Our target is a bacterial DUF2283 domain-containing protein: MNVRYDKEGDILYILSSEGPVKDTVEVGEDVFLEIGENNEIVGIEIWQARKNVFIELIRYIEDIKNSVEHKIAG

And we start from this antibody Fv: VH: EVKLLESGGGLVQPGGSQKLSCAASGFTFSDYWMSWVRQAPGKGLEWIGEINKDGSTANYTPSLKDKFIISRDNAKNTLYLQMSKVRSEDTALYYCARSENNALAYWGQGTTLTVSS VL: DIVMTQAAFSNPVTLGTSASISCRSSKSVEHFFRGDQLYWYLQKPGQSPQLLIYQASNRASGVPDRFSSSGSGTDFTLRISRVEAEDVGVYYCAQNKYRRYTFGGGTKLEIK

Modelled complex:
Amino acid sequence: MNVRYDKEGDILYILSSEGPVKDTVEVGEDVFLEIGENNEIVGIEIWQARKNVFIELIRYIEDIKNSVEHKIAG
Amino acid sequence: EVKLLESGGGLVQPGGSQKLSCAASGFTFSDYWMSWVRQAPGKGLEWIGEINKDGSTANYTPSLKDKFIISRDNAKNTLYLQMSKVRSEDTALYYCARSENNALAYWGQGTTLTVSS
Amino acid sequence: DIVMTQAAFSNPVTLGTSASISCRSSKSVEHFFRGDQLYWYLQKPGQSPQLLIYQASNRASGVPDRFSSSGSGTDFTLRISRVEAEDVGVYYCAQNKYRRYTFGGGTKLEIK
Repeated sequence: MNVRYDKEGDILYILSSEGPVKDTVEVGEDVFLEIGENNEIVGIEIWQARKNVFIELIRYIEDIKNSVEHKIAG
Repeated sequence: EVKLLESGGGLVQPGGSQKLSCAASGFTFSDYWMSWVRQAPGKGLEWIGEINKDGSTANYTPSLKDKFIISRDNAKNTLYLQMSKVRSEDTALYYCARSENNALAYWGQGTTLTVSS
Repeated sequence: DIVMTQAAFSNPVTLGTSASISCRSSKSVEHFFRGDQLYWYLQKPGQSPQLLIYQASNRASGVPDRFSSSGSGTDFTLRISRVEAEDVGVYYCAQNKYRRYTFGGGTKLEIK
């Protein structure tokens, strides 16, 4: 899991797999999934990261792990 | 064949309200983000905003955020643009567009809104 | 916002020769997952815009291979080899890095 922060956009990027992105799916306020050619989760974007990340960090990481496992299995 | 048909334009008084429609056919409407873009006479393209697949979230150009409301009715395959407190500078050709690969890949023919003085 | 800058007119070109249209952004349009978020559109006289290039280098469906785009980050060029009469129109670049499209002012392609 590779994590990057875009300071200008205040966006936290979490890389799940590499590959070209074909679609973006909003899964919550300020939360997007980037979907690859084979419907795999390429990555996750958390917008307004300063506001959103510290309060939900542990819960969100667990949700991402569950979401990635579900998408790969499905 | 992907088709987008805008309607609801016409002549509107300053300060008035107007609702534009975009009828979609030839594809599964609910699978796509949709956008509105306008073009003032003799001017370039201005993105107004977009709406996600189920209509739960819309994003706007910041200067237009309090003037326009984008909505969709997936059961009717229709995209809407609600405009309030229109001014002469809102006179433009209004397009709807379907997003694909995060691009505005398919465009309608547009509907003209004219705000009289 | 990311400002997209284009010259209003291209240098006039002879049919069958090459044309180039430049686009510069005020900030990098590179997205961590989606690459350079740079798009090219053509608006022919009296018509709706049509997508030519998406994500900096990919031609849209049905677009001839004489259209290509190069560049990265903030400086991009659309190249049209073997210009044809139907290529006349206004070419817009646009970016969508933060899901907020901004268009350049457009460049009118002129034929001698």

The site spans strands carrying Y13, F32, W47 and the acidic D6, E26, E34 and E45, plus loops that include E8 and the stretch from S17 to V21. Target residues take no prefix, while H: and L: mark the antibody's heavy and light chains, each numbered sequentially. Every structure and binding verdict here is a computed prediction, not a measurement. Each mutant builds on the best so far, which we call the working design.

## Mutant 1

We begin with H:N101Y/L:Q55Y. The asparagine only grazes K22, and the glutamine V21. What this does to predicted binding is improve it greatly, so we keep both swaps.

H:Y101 lies against V21, K22 and E37, pairing backbones with K22 and hydrogen-bonding to E37. L:Y55 hydrogen-bonds to the V21 backbone. The tyrosines probably fill space that the shorter residues leave open.

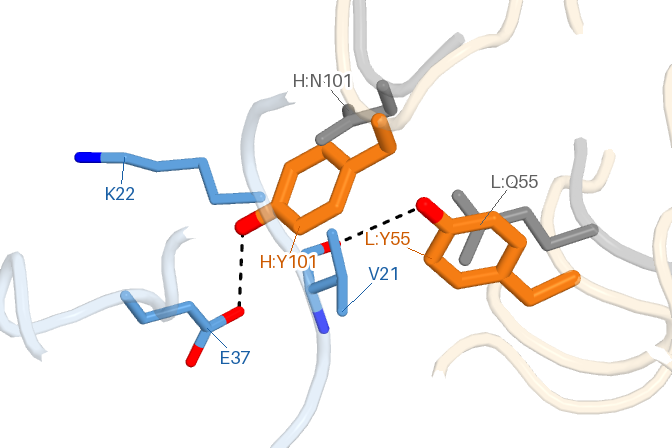
H:N101Y/L:Q55Y, with old side chains gray, new ones orange, and target residues V21, K22 and E37 blue. Here and below, any dashes link polar atoms that lie close in one sampled model; the text follows the consensus of the predictions, so the two can differ.

## Mutant 2

H:K53R/H:Y101N changes the lysine paired with D23 and that tyrosine beside K22 and E37. Swapped into the working design, the pair severely impairs modelled binding.

H:R53 keeps the salt bridge, while H:N101 hardly reaches K22, making the lost tyrosine the likelier cause.

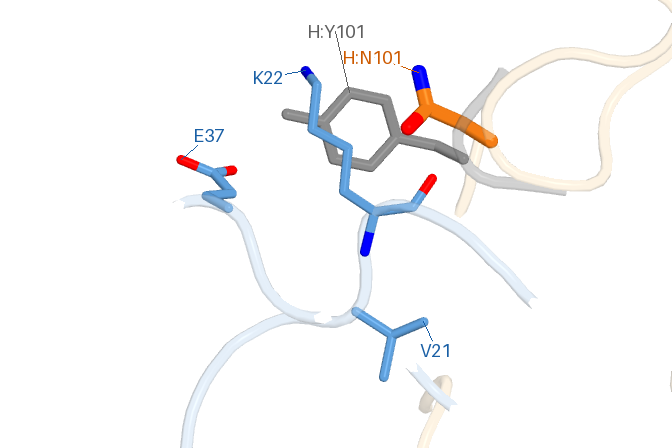
H:Y101N beside V21, K22 and E37.

## Mutant 3

Now take H:T57S/L:H31R. The threonine hydrogen-bonds to E26; the histidine touches Y13 and hydrogen-bonds to E45. This mutant is expected to bind more tightly, and becomes our working design.

H:S57 nearly lets go of E26, but L:R31 forms salt bridges with E34 and E45. A positive charge between those acids plausibly outweighs the loss.

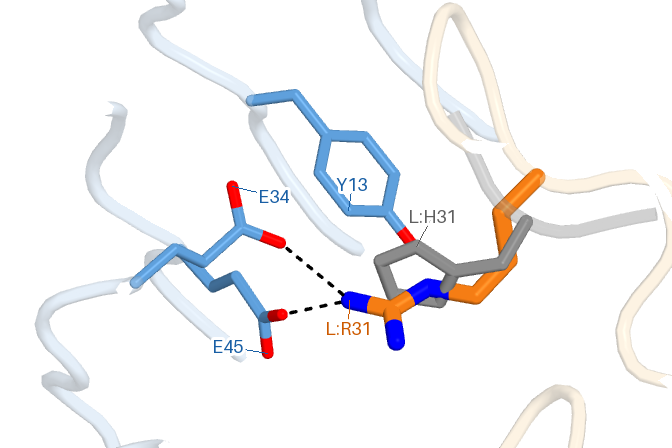
L:H31R with Y13, E34 and E45.

## Mutant 4

L:R34K/L:R99L replaces two arginines. L:R34 pairs with E34 and hydrogen-bonds to the backbone of S17, G19 and V42; L:R99 engages T24, E45 and W47. Predicted recognition of the target is far poorer.

No reliable pose emerges, so contacts cannot tell us why. In general, lysine offers fewer hydrogen bonds than arginine, and leucine has no charge.

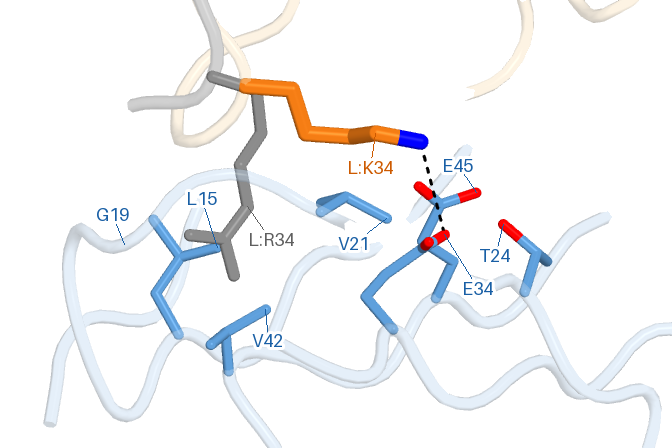
L:R34K near G19, V21, E34 and V42.

## Mutant 5

Look next at H:N52R/L:R31H, where the asparagine hydrogen-bonds to E26 and the arginine bridges E34 and E45. The predicted call is reduced binding.

H:R52 gains a salt bridge to E26, while L:H31 returns to Y13 and its E45 hydrogen bond. Apparently the new charge pair does not repay those surrendered.

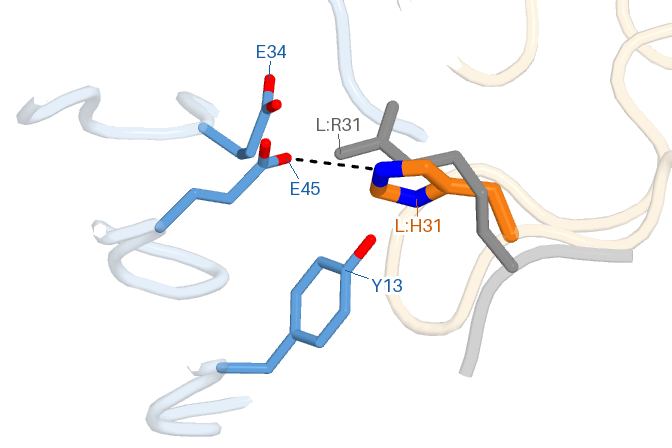
L:R31H with Y13, E34 and E45.

## Mutant 6

In L:F32W/L:Y98M, the outgoing phenylalanine covers R4, Y5, D6 and Y13, and the tyrosine touches G9 and I11 while hydrogen-bonding to D6. The computed effect on binding is strongly detrimental.

L:W32 retains only R4 and Y13, and L:M98 only G9 and I11. Losing the hold on D6 may be the cost.

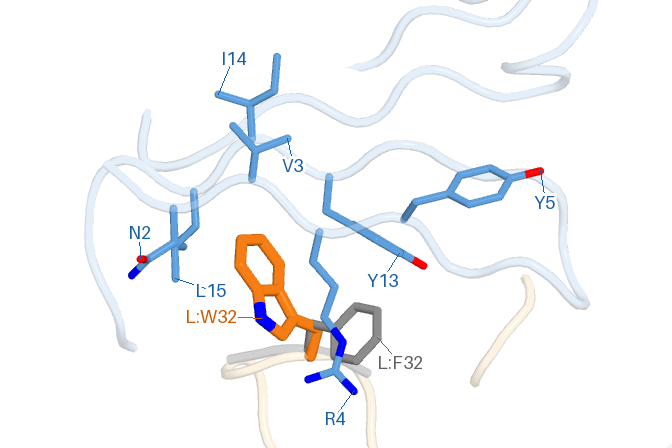
L:F32W near R4, Y5 and Y13.

## Mutant 7

H:W33N/L:R34I removes the tryptophan that meets target F32 and the T24 backbone, and the arginine holding E34 and nearby backbone. What this does to predicted binding is reduce it.

H:N33 just brushes T24. L:I34 rests on V21 and E34, but its side chain cannot make polar bonds. Either loss could matter.

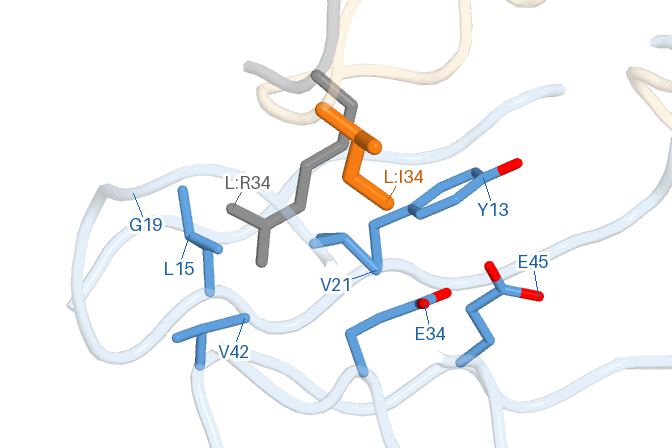
L:R34I among G19, V21, E34 and V42.

## Mutant 8

Consider L:F33L/L:K97M/L:Y98R. The phenylalanine contacts N2, R4, L15 and E18, the lysine skims D6, and the tyrosine hydrogen-bonds to D6. Put into the working design, these swaps boost modelled binding, and all three carry forward.

L:L33 pairs backbones with G19, L:M97 makes no lasting contact, and L:R98 forms salt bridges with D6 and E8. Both charge matching and the backbone bond may contribute.

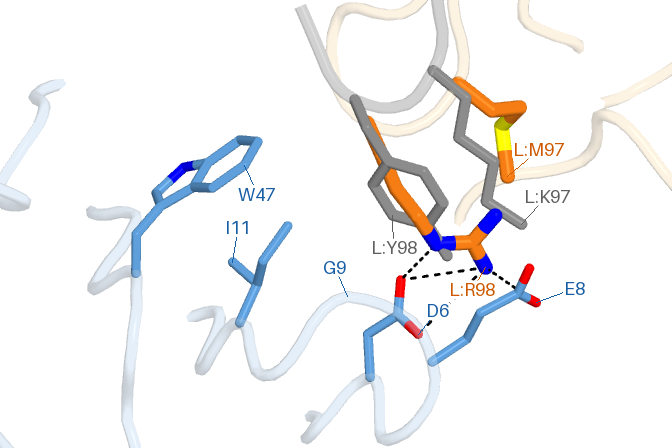
L:K97M/L:Y98R with D6, E8, G9 and I11.

## Mutant 9

L:L33Q/L:Y55I alters the leucine against N2, L15 and E18, and the tyrosine over P20 and V21. This mutant is expected to bind less tightly than the working design.

L:Q33 hydrogen-bonds to N2 but leaves L15. L:I55 keeps P20 but loses V21, backbone bond included. Both positions seem to give up useful nonpolar contact.

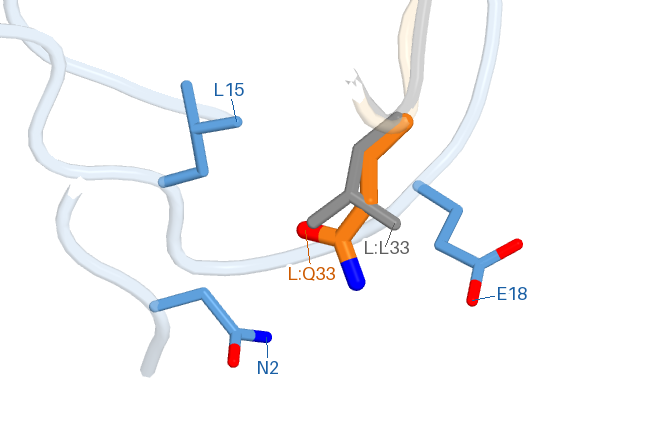
L:L33Q beside N2, L15 and E18.

## Mutant 10

With L:F32L/L:R98E, we exchange the ring on N2 and R4 and the arginine paired with D6 and E8. Modelled recognition is much poorer.

L:L32 reaches only N2. L:E98 finds a salt bridge with R4 but sits close to D6, so repulsion between like charges is a likely contributor.

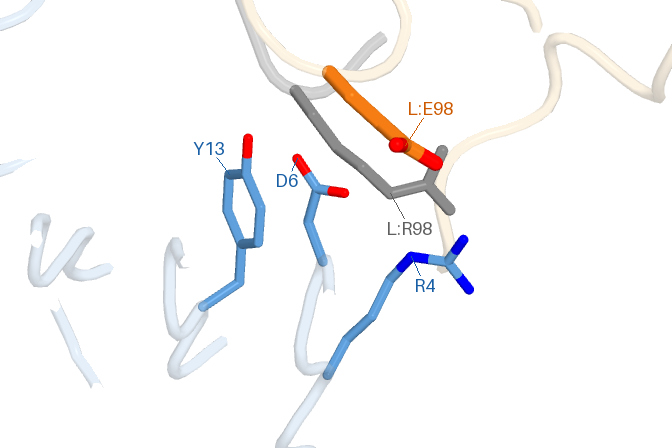
L:R98E near R4, D6 and Y13, with the old binder laid onto the new pose.

## Mutant 11

Look now at H:Y101A/L:L33V/L:Y54F. H:Y101 holds K22 and E37, L:L33 meets N2, L15, E18 and G19, and framework residue L:Y54 has no stable target contact. The predicted call is sharply reduced binding.

The complex cannot be placed with confidence, so blaming the shortened side chains at H:101 and L:33 remains a guess.

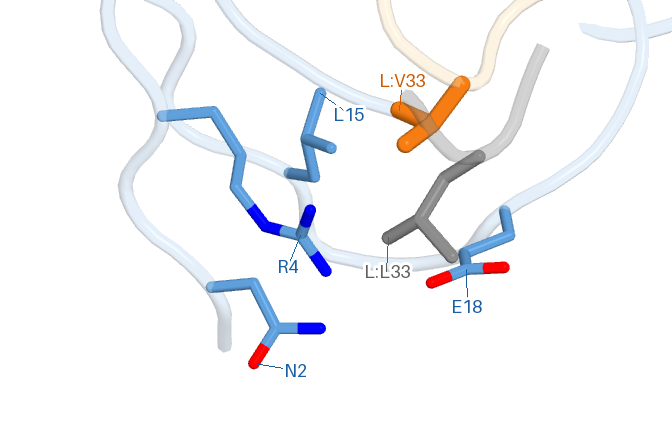
L:L33V with N2, R4, L15 and E18.

## Mutant 12

H:Y101A/L:R34V changes that same tyrosine on K22 and E37, along with the arginine paired with E34. The effect on predicted binding is very unfavorable.

Again we have no trustworthy pose to read, though neither small side chain could reproduce the original's reach or hydrogen bonds.

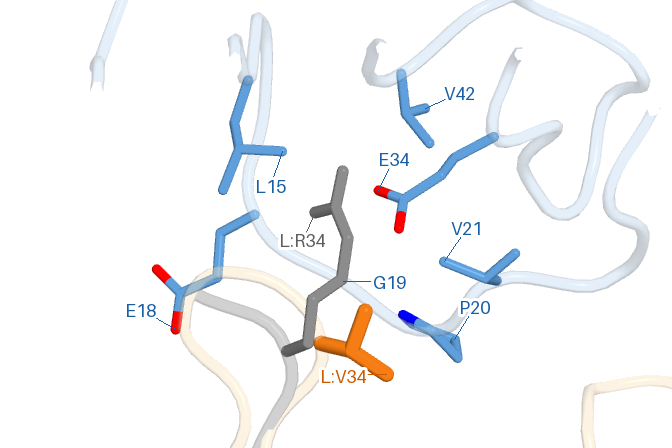
L:R34V near G19, V21, E34 and V42, with the mutant laid onto the earlier design's pose.

## Mutant 13

In H:D31F/L:R31Y, the aspartate scarcely meets D23, while the arginine touches Y13 and bridges E34 and E45. What the pair does to computed binding is weaken it.

H:F31 stays marginal. L:Y31 keeps the same partners but trades salt bridges for hydrogen bonds, suggesting that charge helps in this setting.

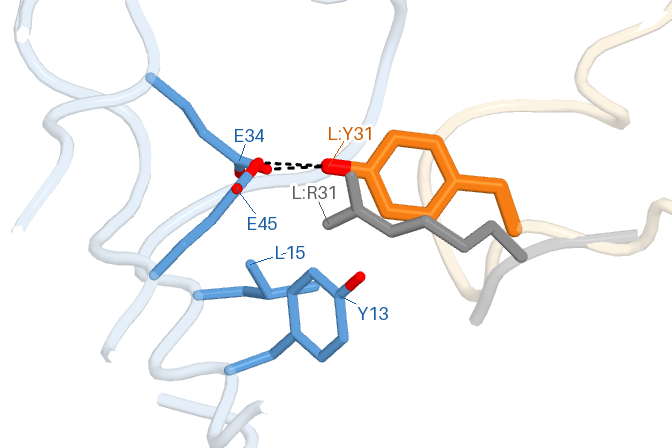
L:R31Y with Y13, L15, E34 and E45.

## Mutant 14

H:N52E/H:Y101S/L:F32Y changes the asparagine bonded to E26, the tyrosine on K22 and E37, and the phenylalanine on N2 and R4. In the working design, these swaps badly impair predicted binding.

No convincing pose results. An acid facing E26 and the missing H:Y101 ring are both suspects.

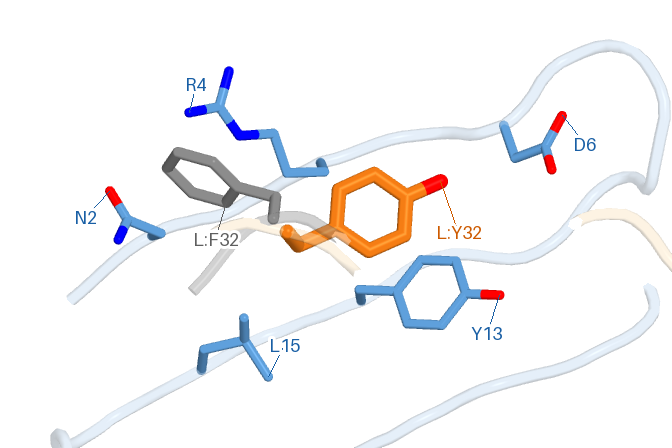
L:F32Y near N2, R4, D6 and Y13.

## Mutant 15

L:F32V/L:Y54E replaces the ring on N2 and R4 and a framework tyrosine with no persistent target contact. This mutant is expected to bind far less tightly.

The antibody adopts a different pose, with L:V32 against R4, Y13 and L15, and L:E54 still unengaged. These contacts do not reveal which swap is responsible.

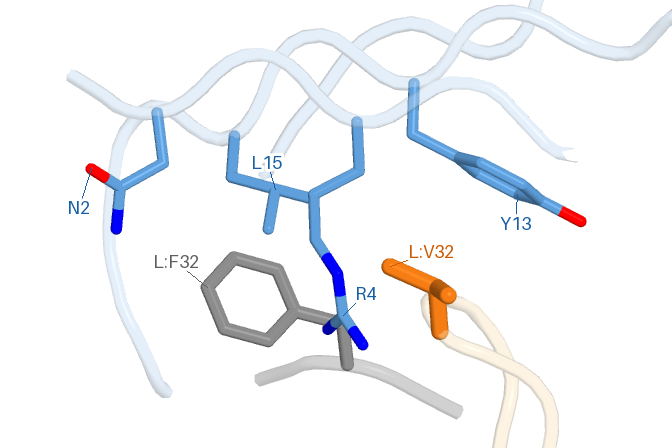
L:F32V with N2, R4, Y13 and L15.

## Mutant 16

L:R31N/L:F32Y/L:R34M exchanges the arginines facing E34 and E45, plus the phenylalanine on N2 and R4. Predicted recognition is about the same, and the working design stays as it is.

L:N31 hydrogen-bonds to Y13 and E45, L:Y32 covers R4, D6 and Y13, and L:M34 lies on V21 and E34. Elsewhere, H:E100 gains a salt bridge with K22. Together these may offset the lost arginine contacts.

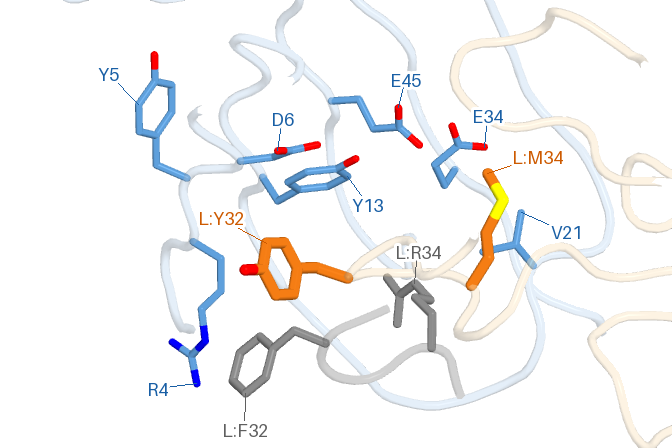
L:F32Y/L:R34M with R4, D6, Y13, V21 and E34.

## What this target wants

Our best design is mutant 8, with a confidently modelled interface and far better predicted binding than the start: VH: EVKLLESGGGLVQPGGSQKLSCAASGFTFSDYWMSWVRQAPGKGLEWIGEINKDGSSANYTPSLKDKFIISRDNAKNTLYLQMSKVRSEDTALYYCARSEYNALAYWGQGTTLTVSS VL: DIVMTQAAFSNPVTLGTSASISCRSSKSVERFLRGDQLYWYLQKPGQSPQLLIYYASNRASGVPDRFSSSGSGTDFTLRISRVEAEDVGVYYCAQNMRRRYTFGGGTKLEIK

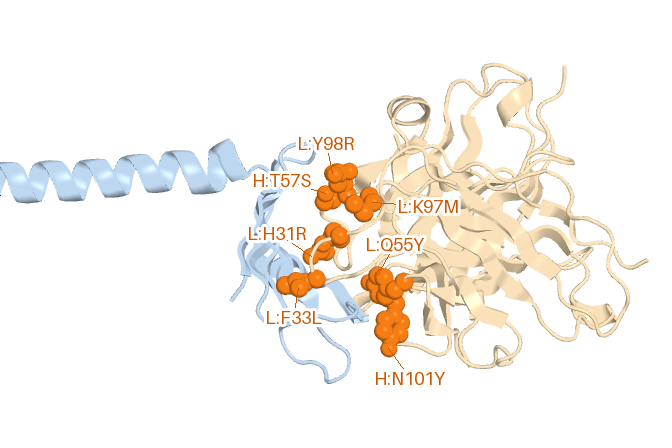
The whole final complex, target pale blue and binder pale orange, with side chains that differ from the start as orange spheres.

It carries H:T57S/H:N101Y and L:H31R/L:F33L/L:Q55Y/L:K97M/L:Y98R. Because swaps always come in groups, each position's role is an inference.

The predictions favor positive charge facing the target's acids: arginine at L:31 for E34 and E45, at L:34 for E34 and nearby backbone, and at L:98 for D6 and E8. The first two are replaceable, since asparagine and methionine there do about as well alongside L:Y32.

They also favor tyrosines at H:101 and L:55, combining packing with hydrogen bonds around P20 to K22. Near N2 and R4, they prefer phenylalanine, or possibly tyrosine, at L:32 and leucine at L:33. H:W33, H:N52 and H:K53 hold the strand from D23 to E26, and L:R99 rests on W47.

Finally, the predictions argue against shrinking H:Y101, placing an acid opposite D6 or E26, and removing a ring or salt bridge without gaining contacts in return.